# Side-chain swaps in an antibody against ApaG

Target, the Co2+/Mg2+ efflux protein ApaG from Flavobacteriales: MVTRITSGIKISVETQYKGRFVSSDGPLWVFHYHVTITNQGDRAVKLLRRQWNIWDSGAAPTEVEGDGVIGLQPEMSPGESHSYQSGCHLRSGIGYMRGAYRMRDLVTGNFFEVAIPLFQLIAPQRMN

Starting antibody Fv (chains numbered sequentially; H: marks heavy, L: light, and unprefixed residues are the target's): VH: QVQLQQPGSELVRPGASVKLSCKASGYSLFELTVHWVKQRPGQGLEWIGNIILVDGETNYNEKFKRKATLTVDTSSNTAYMELSSLTSEDSAVYFCTVTELYYWGQGTSVTVSS VL: DVVMTQTPLSLPVSLGDQASISCRSSQSLVKKNEKASLHWYLQKPGQSPKLLIYKASQRQSGVPDRFSGSGSGTDFTLKISRVEAEDLGVYFCSQSLKSPYTFGGGTKLEIK

In silico complex, binder last:
Amino acid sequence: MVTRITSGIKISVETQYKGRFVSSDGPLWVFHYHVTITNQGDRAVKLLRRQWNIWDSGAAPTEVEGDGVIGLQPEMSPGESHSYQSGCHLRSGIGYMRGAYRMRDLVTGNFFEVAIPLFQLIAPQRMN
Amino acid sequence: QVQLQQPGSELVRPGASVKLSCKASGYSLFELTVHWVKQRPGQGLEWIGNIILVDGETNYNEKFKRKATLTVDTSSNTAYMELSSLTSEDSAVYFCTVTELYYWGQGTSVTVSS
Amino acid sequence: DVVMTQTPLSLPVSLGDQASISCRSSQSLVKKNEKASLHWYLQKPGQSPKLLIYKASQRQSGVPDRFSGSGSGTDFTLKISRVEAEDLGVYFCSQSLKSPYTFGGGTKLEIK
């Protein structure tokens, strides 16, 4: 589990290797990740957008961005958390993900970014 | 936004099987948990089960464990539910929905007729 | 299984009325430090359910602010502050905390 705090917003990420799957374009290494977002600040915030950078030792790096997380734009009062689970796949057994959330402070109206800590995606076979 | 496309209707005979499709766009099935829900005419909603993030982990409502089989095809970004040994009690609208039931397909109306 | 009890079964209204729909769960739907795993939907005739409120109180994008959700633990309420014609249909609650996921029996909002 990796953790990072930006502007009082704590991001925690846990990962799980799910296995190697065969696709029409060759093998894929599938990982799940569970993200917990905790507002440790004193003002309510709203998650607006996500942005991910995915590095894969067997492919070109990719970028994913869009509104919300799994189609939701959660608001979090002071002390509240929002959790979600998602997945990704690599063309190798080695890579990492990192990114950011774009947030809005619901008291001031200001936008700010919250860093998603870099987390490794390493299949157990590659950790020898 | 995620969009879920389902065929509108299926007409099938008793005792047969049918395989219903749910094609996702806007998100990869690697990112989603897909659920299936049954609604008979004039009745409420019943959760059938889910397939979690395409790794093949499935959870079934015990009521449907011998009726439904959930699969995915990641190359076409399509989830499937196969219903076996069809009877008139299986005539219903079947929805696919994702995550914690936040986004829904339009449903497939299955009619089992002799 | 978590039993979801929804009342009333039918709610006749005039346009412009306030409406209130109750959903009760047989078990608490709260995870530590998170909002309850209780969701509200509107299903119009011939359509699929559409998410209105997730996690008890969070309004989905595009849902009018006349819809509000409240409650905690086992007792939840959906309120419509001023009913419009587009609000007519059947409302369902659901829980997503424990497998199998379960639904309330529905509330038909209709013109009296």

Every structure and binding effect described here is computed, not measured.

## 1. H:V54R

Problem: Suppose H:V54R were present. Would the antibody be a poorer binder?

Solution: Yes, it is predicted to be far poorer. H:Val54, in CDR-H2, only grazes Phe21, and with arginine there the antibody cannot be placed reliably on the target. So slight a contact does not explain the loss, though a long, charged side chain may not fit in this pose. The starting design remains the baseline.

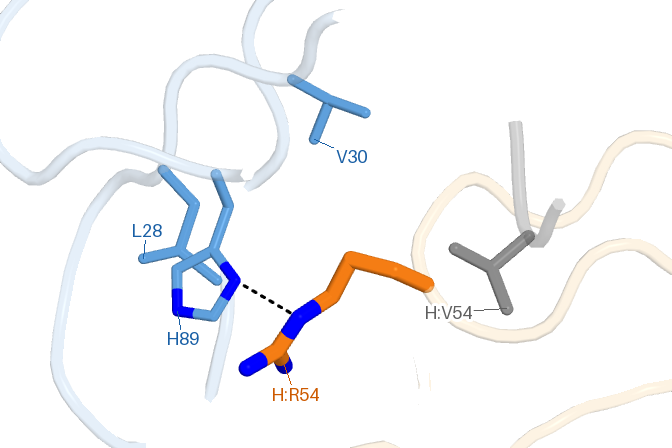
H:V54R near Leu28, Val30 and His89, with the old side chain gray, the new one orange and target residues blue. In every panel, a dashed line is a polar contact in that particular model; only those that persist from model to model count as bonds in the text.

## 2. H:E57F, H:Y103T and L:E34Q

Problem: Keep or toss these swaps, binding-wise?

Solution: Toss; predicted binding worsens sharply. In the baseline, H:Glu57 (CDR-H2) forms a salt bridge with Lys18, H:Tyr103 (CDR-H3) rests on Gly71 and hydrogen-bonds to its backbone, and L:Glu34 (CDR-L1) touches Ser81 and hydrogen-bonds to Ser83.

The variant has no dependable pose. Phenylalanine cannot form a salt bridge and threonine lacks tyrosine's reach, but no single swap can be blamed.

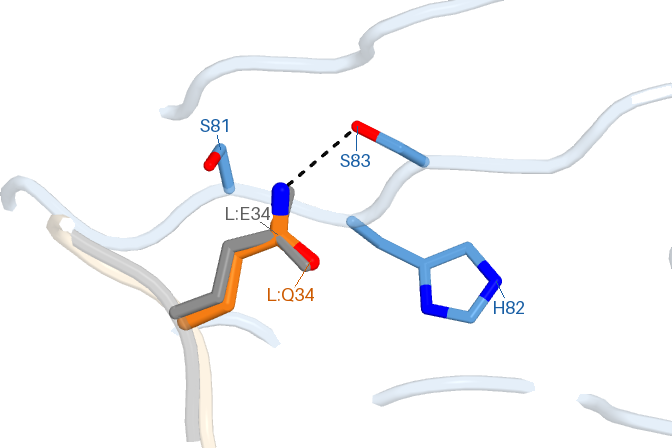
L:E34Q beside Ser81, His82 and Ser83.

## 3. H:Y27K, H:D55T and L:Q58L

Problem: Might these swaps make the antibody a weaker binder?

Solution: Yes, much weaker in the prediction, so the baseline stands. H:Tyr27 (CDR-H1) lies against Ile70 and hydrogen-bonds to Arg50 and the backbones of Ile70 and Gly71. H:Asp55 (CDR-H2) pairs with Lys18, and L:Gln58 (CDR-L2) hydrogen-bonds to the Glu75 backbone.

The variant's placement is uncertain. Lysine could repel Arg50, threonine lacks aspartate's charge, and leucine has no polar tip; any of these may contribute.

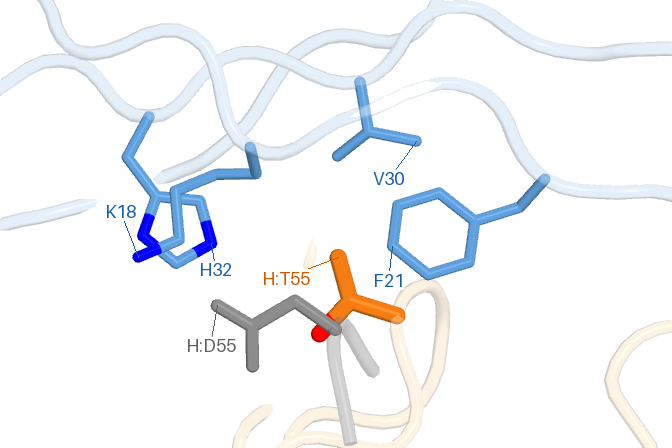
H:D55T with Lys18, Phe21, Val30 and His32.

## 4. H:D55M, L:A56V and L:Q58K

Problem: Should this be considered a gain-of-binding variant?

Solution: Yes, it gains predicted binding and becomes the baseline. The pose shifts. H:Met55 gives up aspartate's salt bridge to Lys18 and settles against His32, Gln85 and Ser86, with its backbone hydrogen-bonded to His32. L:Lys58 keeps the bond to the Glu75 backbone and adds a salt bridge to Glu80. L:56, also in CDR-L2, has no lasting target contact as alanine or valine.

Elsewhere, H:Glu31 pairs with Arg50, H:Leu32 meets Ile70 and H:Tyr27 leans on Gly71. H:Phe30 leaves Leu28 and Val30, and H:Tyr103 eases off Gly71. Flexible methionine plausibly suits the strand surface, and lysine the nearby acid, but their contributions cannot be separated.

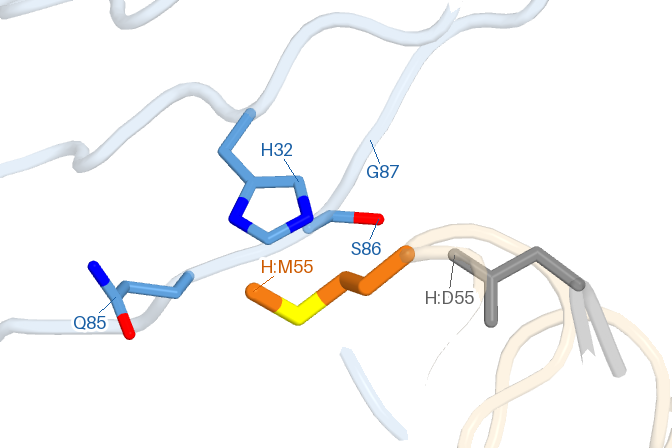
H:D55M with His32, Gln85, Ser86 and Gly87, the old binder laid onto the new pose.

## 5. H:V54R

Problem: Suppose H:V54R were added to this baseline. Would binding be poorer?

Solution: No, it is predicted to be better, and the swap is carried forward. In the shifted pose, H:Val54 sits against Ser86 and Gly87, its backbone hydrogen-bonded to His89. Arginine keeps the Gly87 and His89 contacts and adds a hydrogen bond to the Gly87 backbone. H:Tyr27 also trades Ile70 for Asp67.

The same swap fares badly in variant 1. The likely difference is the pose, which now offers arginine a backbone partner.

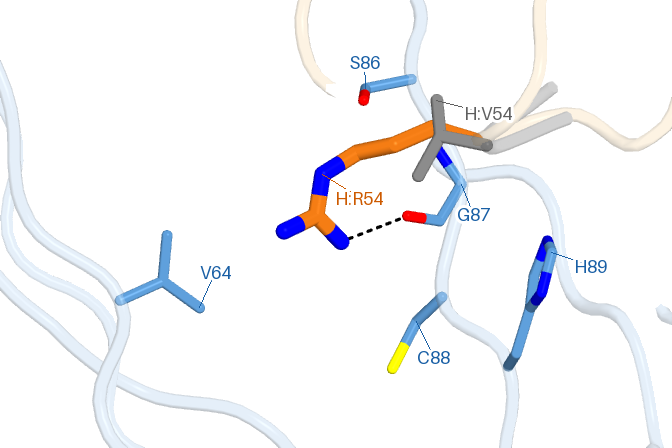
H:V54R beside Val64, Ser86, Gly87, Cys88 and His89.

## 6. H:L32V, H:M55F and H:Y103H

Problem: Binding-wise, are these swaps to keep or to toss?

Solution: Toss; modelled binding falls steeply. In the baseline, H:Leu32 (CDR-H1) touches Ile70, H:Met55 lies along His32, Gln85 and Ser86, and H:Tyr103 just brushes Gly71.

No trustworthy pose emerges for the variant. Valine may be too short, or phenylalanine too rigid for methionine's place, but neither is tested alone.

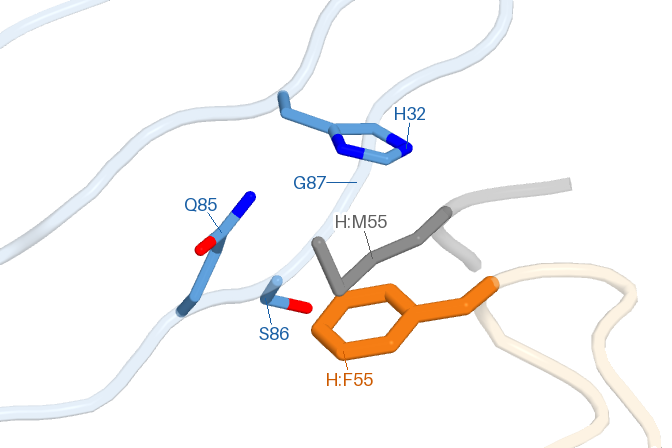
H:M55F with His32, Gln85, Ser86 and Gly87.

## 7. H:Y27F, H:F30T and H:E57L

Problem: Would these swaps weaken the antibody's hold?

Solution: Yes, greatly, according to the prediction, and the baseline stays. H:Tyr27 hydrogen-bonds to Arg50 and the backbones of Asp67 and Gly71. H:Phe30 (CDR-H1) rests against His89, and H:Glu57 against His32.

The variant cannot be positioned with confidence. Removing the tyrosine hydroxyl and the ring at H:30 could both be costly, although the H:57 swap may share the blame.

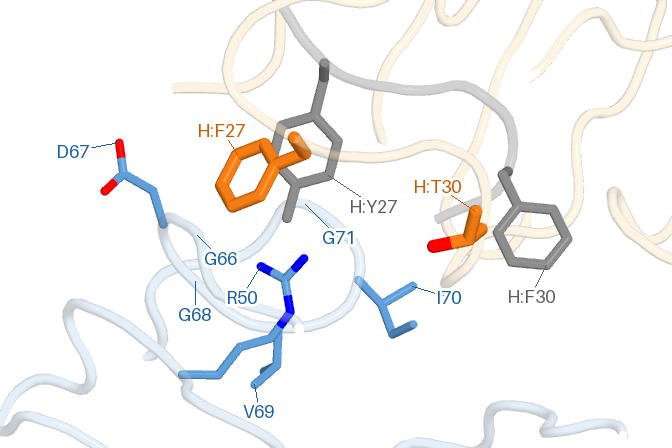
H:Y27F and H:F30T with Arg50 and the stretch from Gly66 to Gly71.

## 8. H:G56L

Problem: Does H:G56L count as a gain-of-binding variant?

Solution: Yes, predicted binding improves, making this the baseline. H:Gly56, in CDR-H2, has no side chain and scarcely reaches His89. Leucine extends to Phe21 and Val30 on the target's strands. With no other contact changes noted, covering this hydrophobic patch is the likely source of the gain.

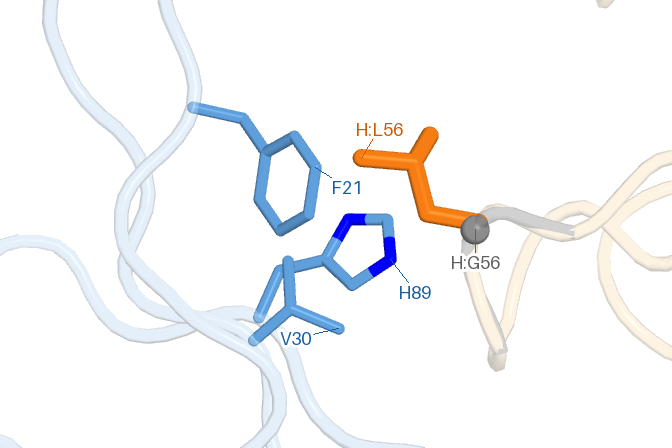
H:G56L with Phe21, Val30 and His89.

## 9. H:R54L

Problem: Suppose H:R54L were present. Would this be a poorer binder?

Solution: Yes, far poorer by prediction, so arginine stays. Leucine still touches Gly87, and the main-chain bond to His89 survives. However, its nonpolar side chain cannot replace arginine's hydrogen bond to the Gly87 backbone. This suggests that filling the space is not enough here.

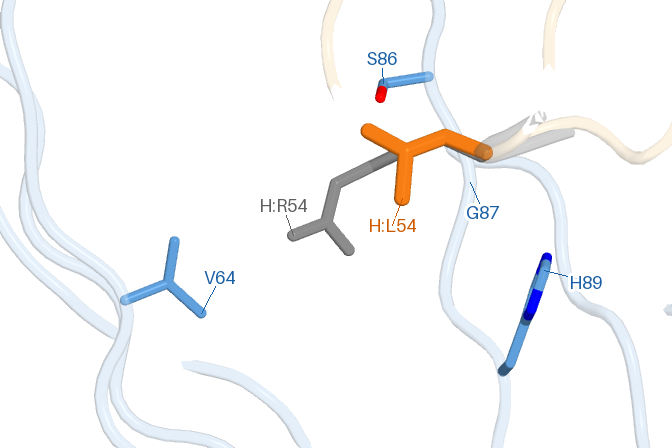
H:R54L with Val64, Ser86, Gly87 and His89.

## 10. H:R54I

Problem: H:R54I: keep or toss?

Solution: Toss; computed binding worsens, though less than with leucine. Isoleucine likewise keeps the Gly87 contact and the His89 bond while losing the hydrogen bond to Gly87. The contacts do not explain why the two differ. In this pose, valine, leucine and isoleucine all trail arginine.

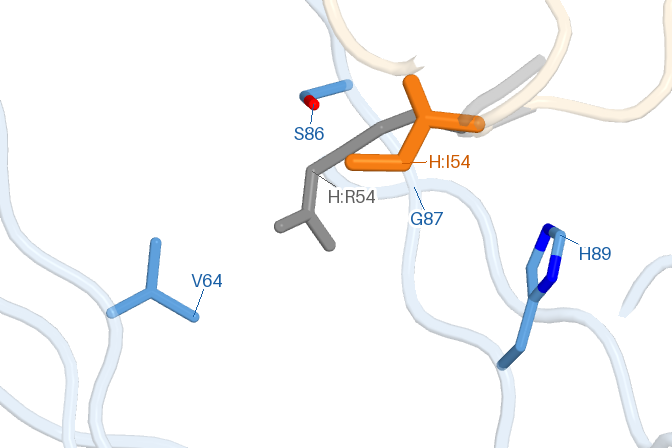
H:R54I with Val64, Ser86, Gly87 and His89.

## 11. H:E31D

Problem: Might H:E31D make the antibody a weaker binder?

Solution: Not weaker, just about equivalent in the prediction, and the baseline keeps glutamate. Either acid at this CDR-H1 position forms the salt bridge with Arg50, so charge seems to matter more than length.

Meanwhile, H:Arg54 comes close to the like-charged Arg50 and loses its hydrogen bond to Gly87. Since this costs nothing evident, that bond may be only part of arginine's advantage.

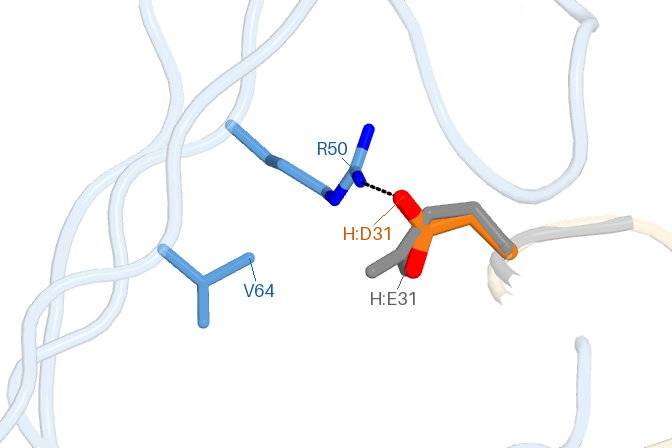
H:E31D with Arg50 and Val64.

## 12. H:R54I, H:L56D and H:E57K

Problem: Should this combination be considered a gain-of-binding variant?

Solution: No, it loses much predicted binding and is dropped. H:Ile54 again lacks the hydrogen bond to Gly87. H:Asp56 gives up leucine's contact with Phe21 and Val30 and hydrogen-bonds to His89 instead, while H:Lys57 touches His32 as glutamate does. H:Leu53 loses its backbone bond to His89, and H:Tyr27 regains Ile70.

H:R54I is unfavorable alone, and uncovering the hydrophobic patch probably adds to the loss.

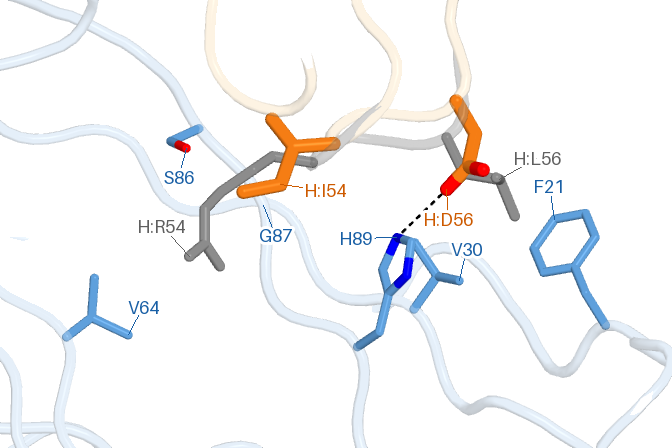
H:R54I and H:L56D with Phe21, Val30, Gly87 and His89.

## 13. L:Y54M

Problem: Suppose L:Y54M were present. Would binding suffer?

Solution: No, it is expected to be about as good, and the baseline is unchanged. This framework position lies against Leu72, in a target loop, as either tyrosine or methionine. A sizeable nonpolar surface appears sufficient, with no need for the ring or hydroxyl.

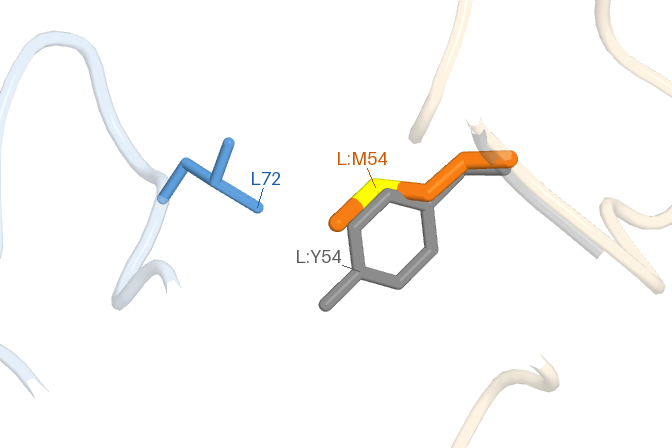
L:Y54M beside Leu72.

## 14. H:L56G, H:E57D and H:Y103F

Problem: Keep or toss this set, binding-wise?

Solution: Toss; predicted binding is far worse. Glycine at H:56 abandons Phe21 and Val30 and only skims His89. The shorter H:Asp57 hardly reaches His32, which glutamate lies against. H:103 remains marginal at Gly71 with either ring. Undoing the gain of variant 8 probably explains some of the drop, but the other swaps may contribute.

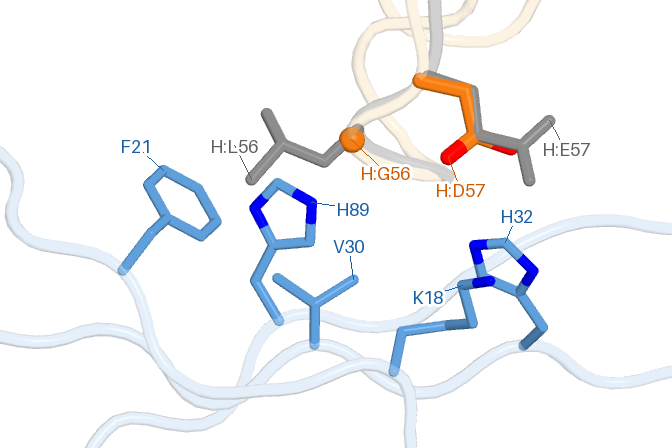
H:L56G and H:E57D with Phe21, Val30, His32 and His89.

## The resulting design

The best design is variant 8, carrying H:V54R, H:D55M, H:G56L, L:A56V and L:Q58K. It has a confidently modelled interface and is predicted to bind far better than the start.

Final sequences: VH: QVQLQQPGSELVRPGASVKLSCKASGYSLFELTVHWVKQRPGQGLEWIGNIILRMLETNYNEKFKRKATLTVDTSSNTAYMELSSLTSEDSAVYFCTVTELYYWGQGTSVTVSS VL: DVVMTQTPLSLPVSLGDQASISCRSSQSLVKKNEKASLHWYLQKPGQSPKLLIYKVSKRQSGVPDRFSGSGSGTDFTLKISRVEAEDLGVYFCSQSLKSPYTFGGGTKLEIK

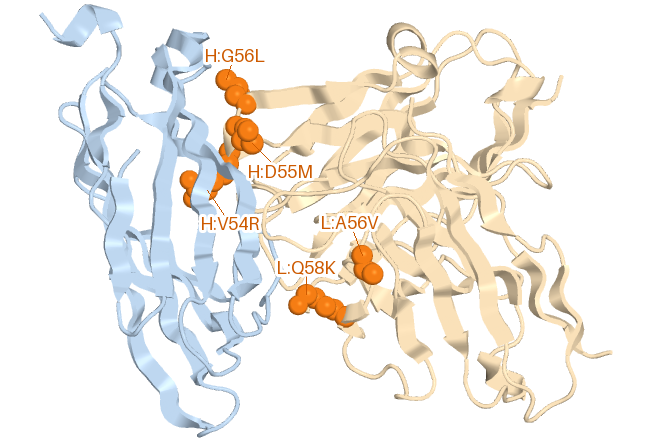
The whole final complex, with the target pale blue, the binder pale orange and side chains that differ from the start as orange spheres.

## What ApaG wants from a binder

The predictions favor a CDR-H2 that lies along the target's strands, with the backbones of H:53 and H:54 bonded to His89. Single swaps give the clearest guidance: leucine at H:56 to cover Phe21 and Val30, and arginine at H:54 beside Gly87, provided the pose accommodates it. Methionine at H:55, against His32, and lysine at L:58, pairing with Glu80, are favored as part of a group.

Arg50 is served by either acid at H:31, and Leu72 by tyrosine or methionine at L:54. Further support comes from H:Tyr27 at Arg50 and Asp67, H:Phe30 at His89, H:Leu32 at Ile70, H:Glu57 at His32, and L:Glu34 along Ser81 to Ser83. These are replaced only in combinations, all unfavorable, so their individual worth is uncertain.

In the final pose, the predictions argue against branched aliphatic side chains at H:54, against glycine and probably aspartate at H:56, and against stripping several established contacts at once.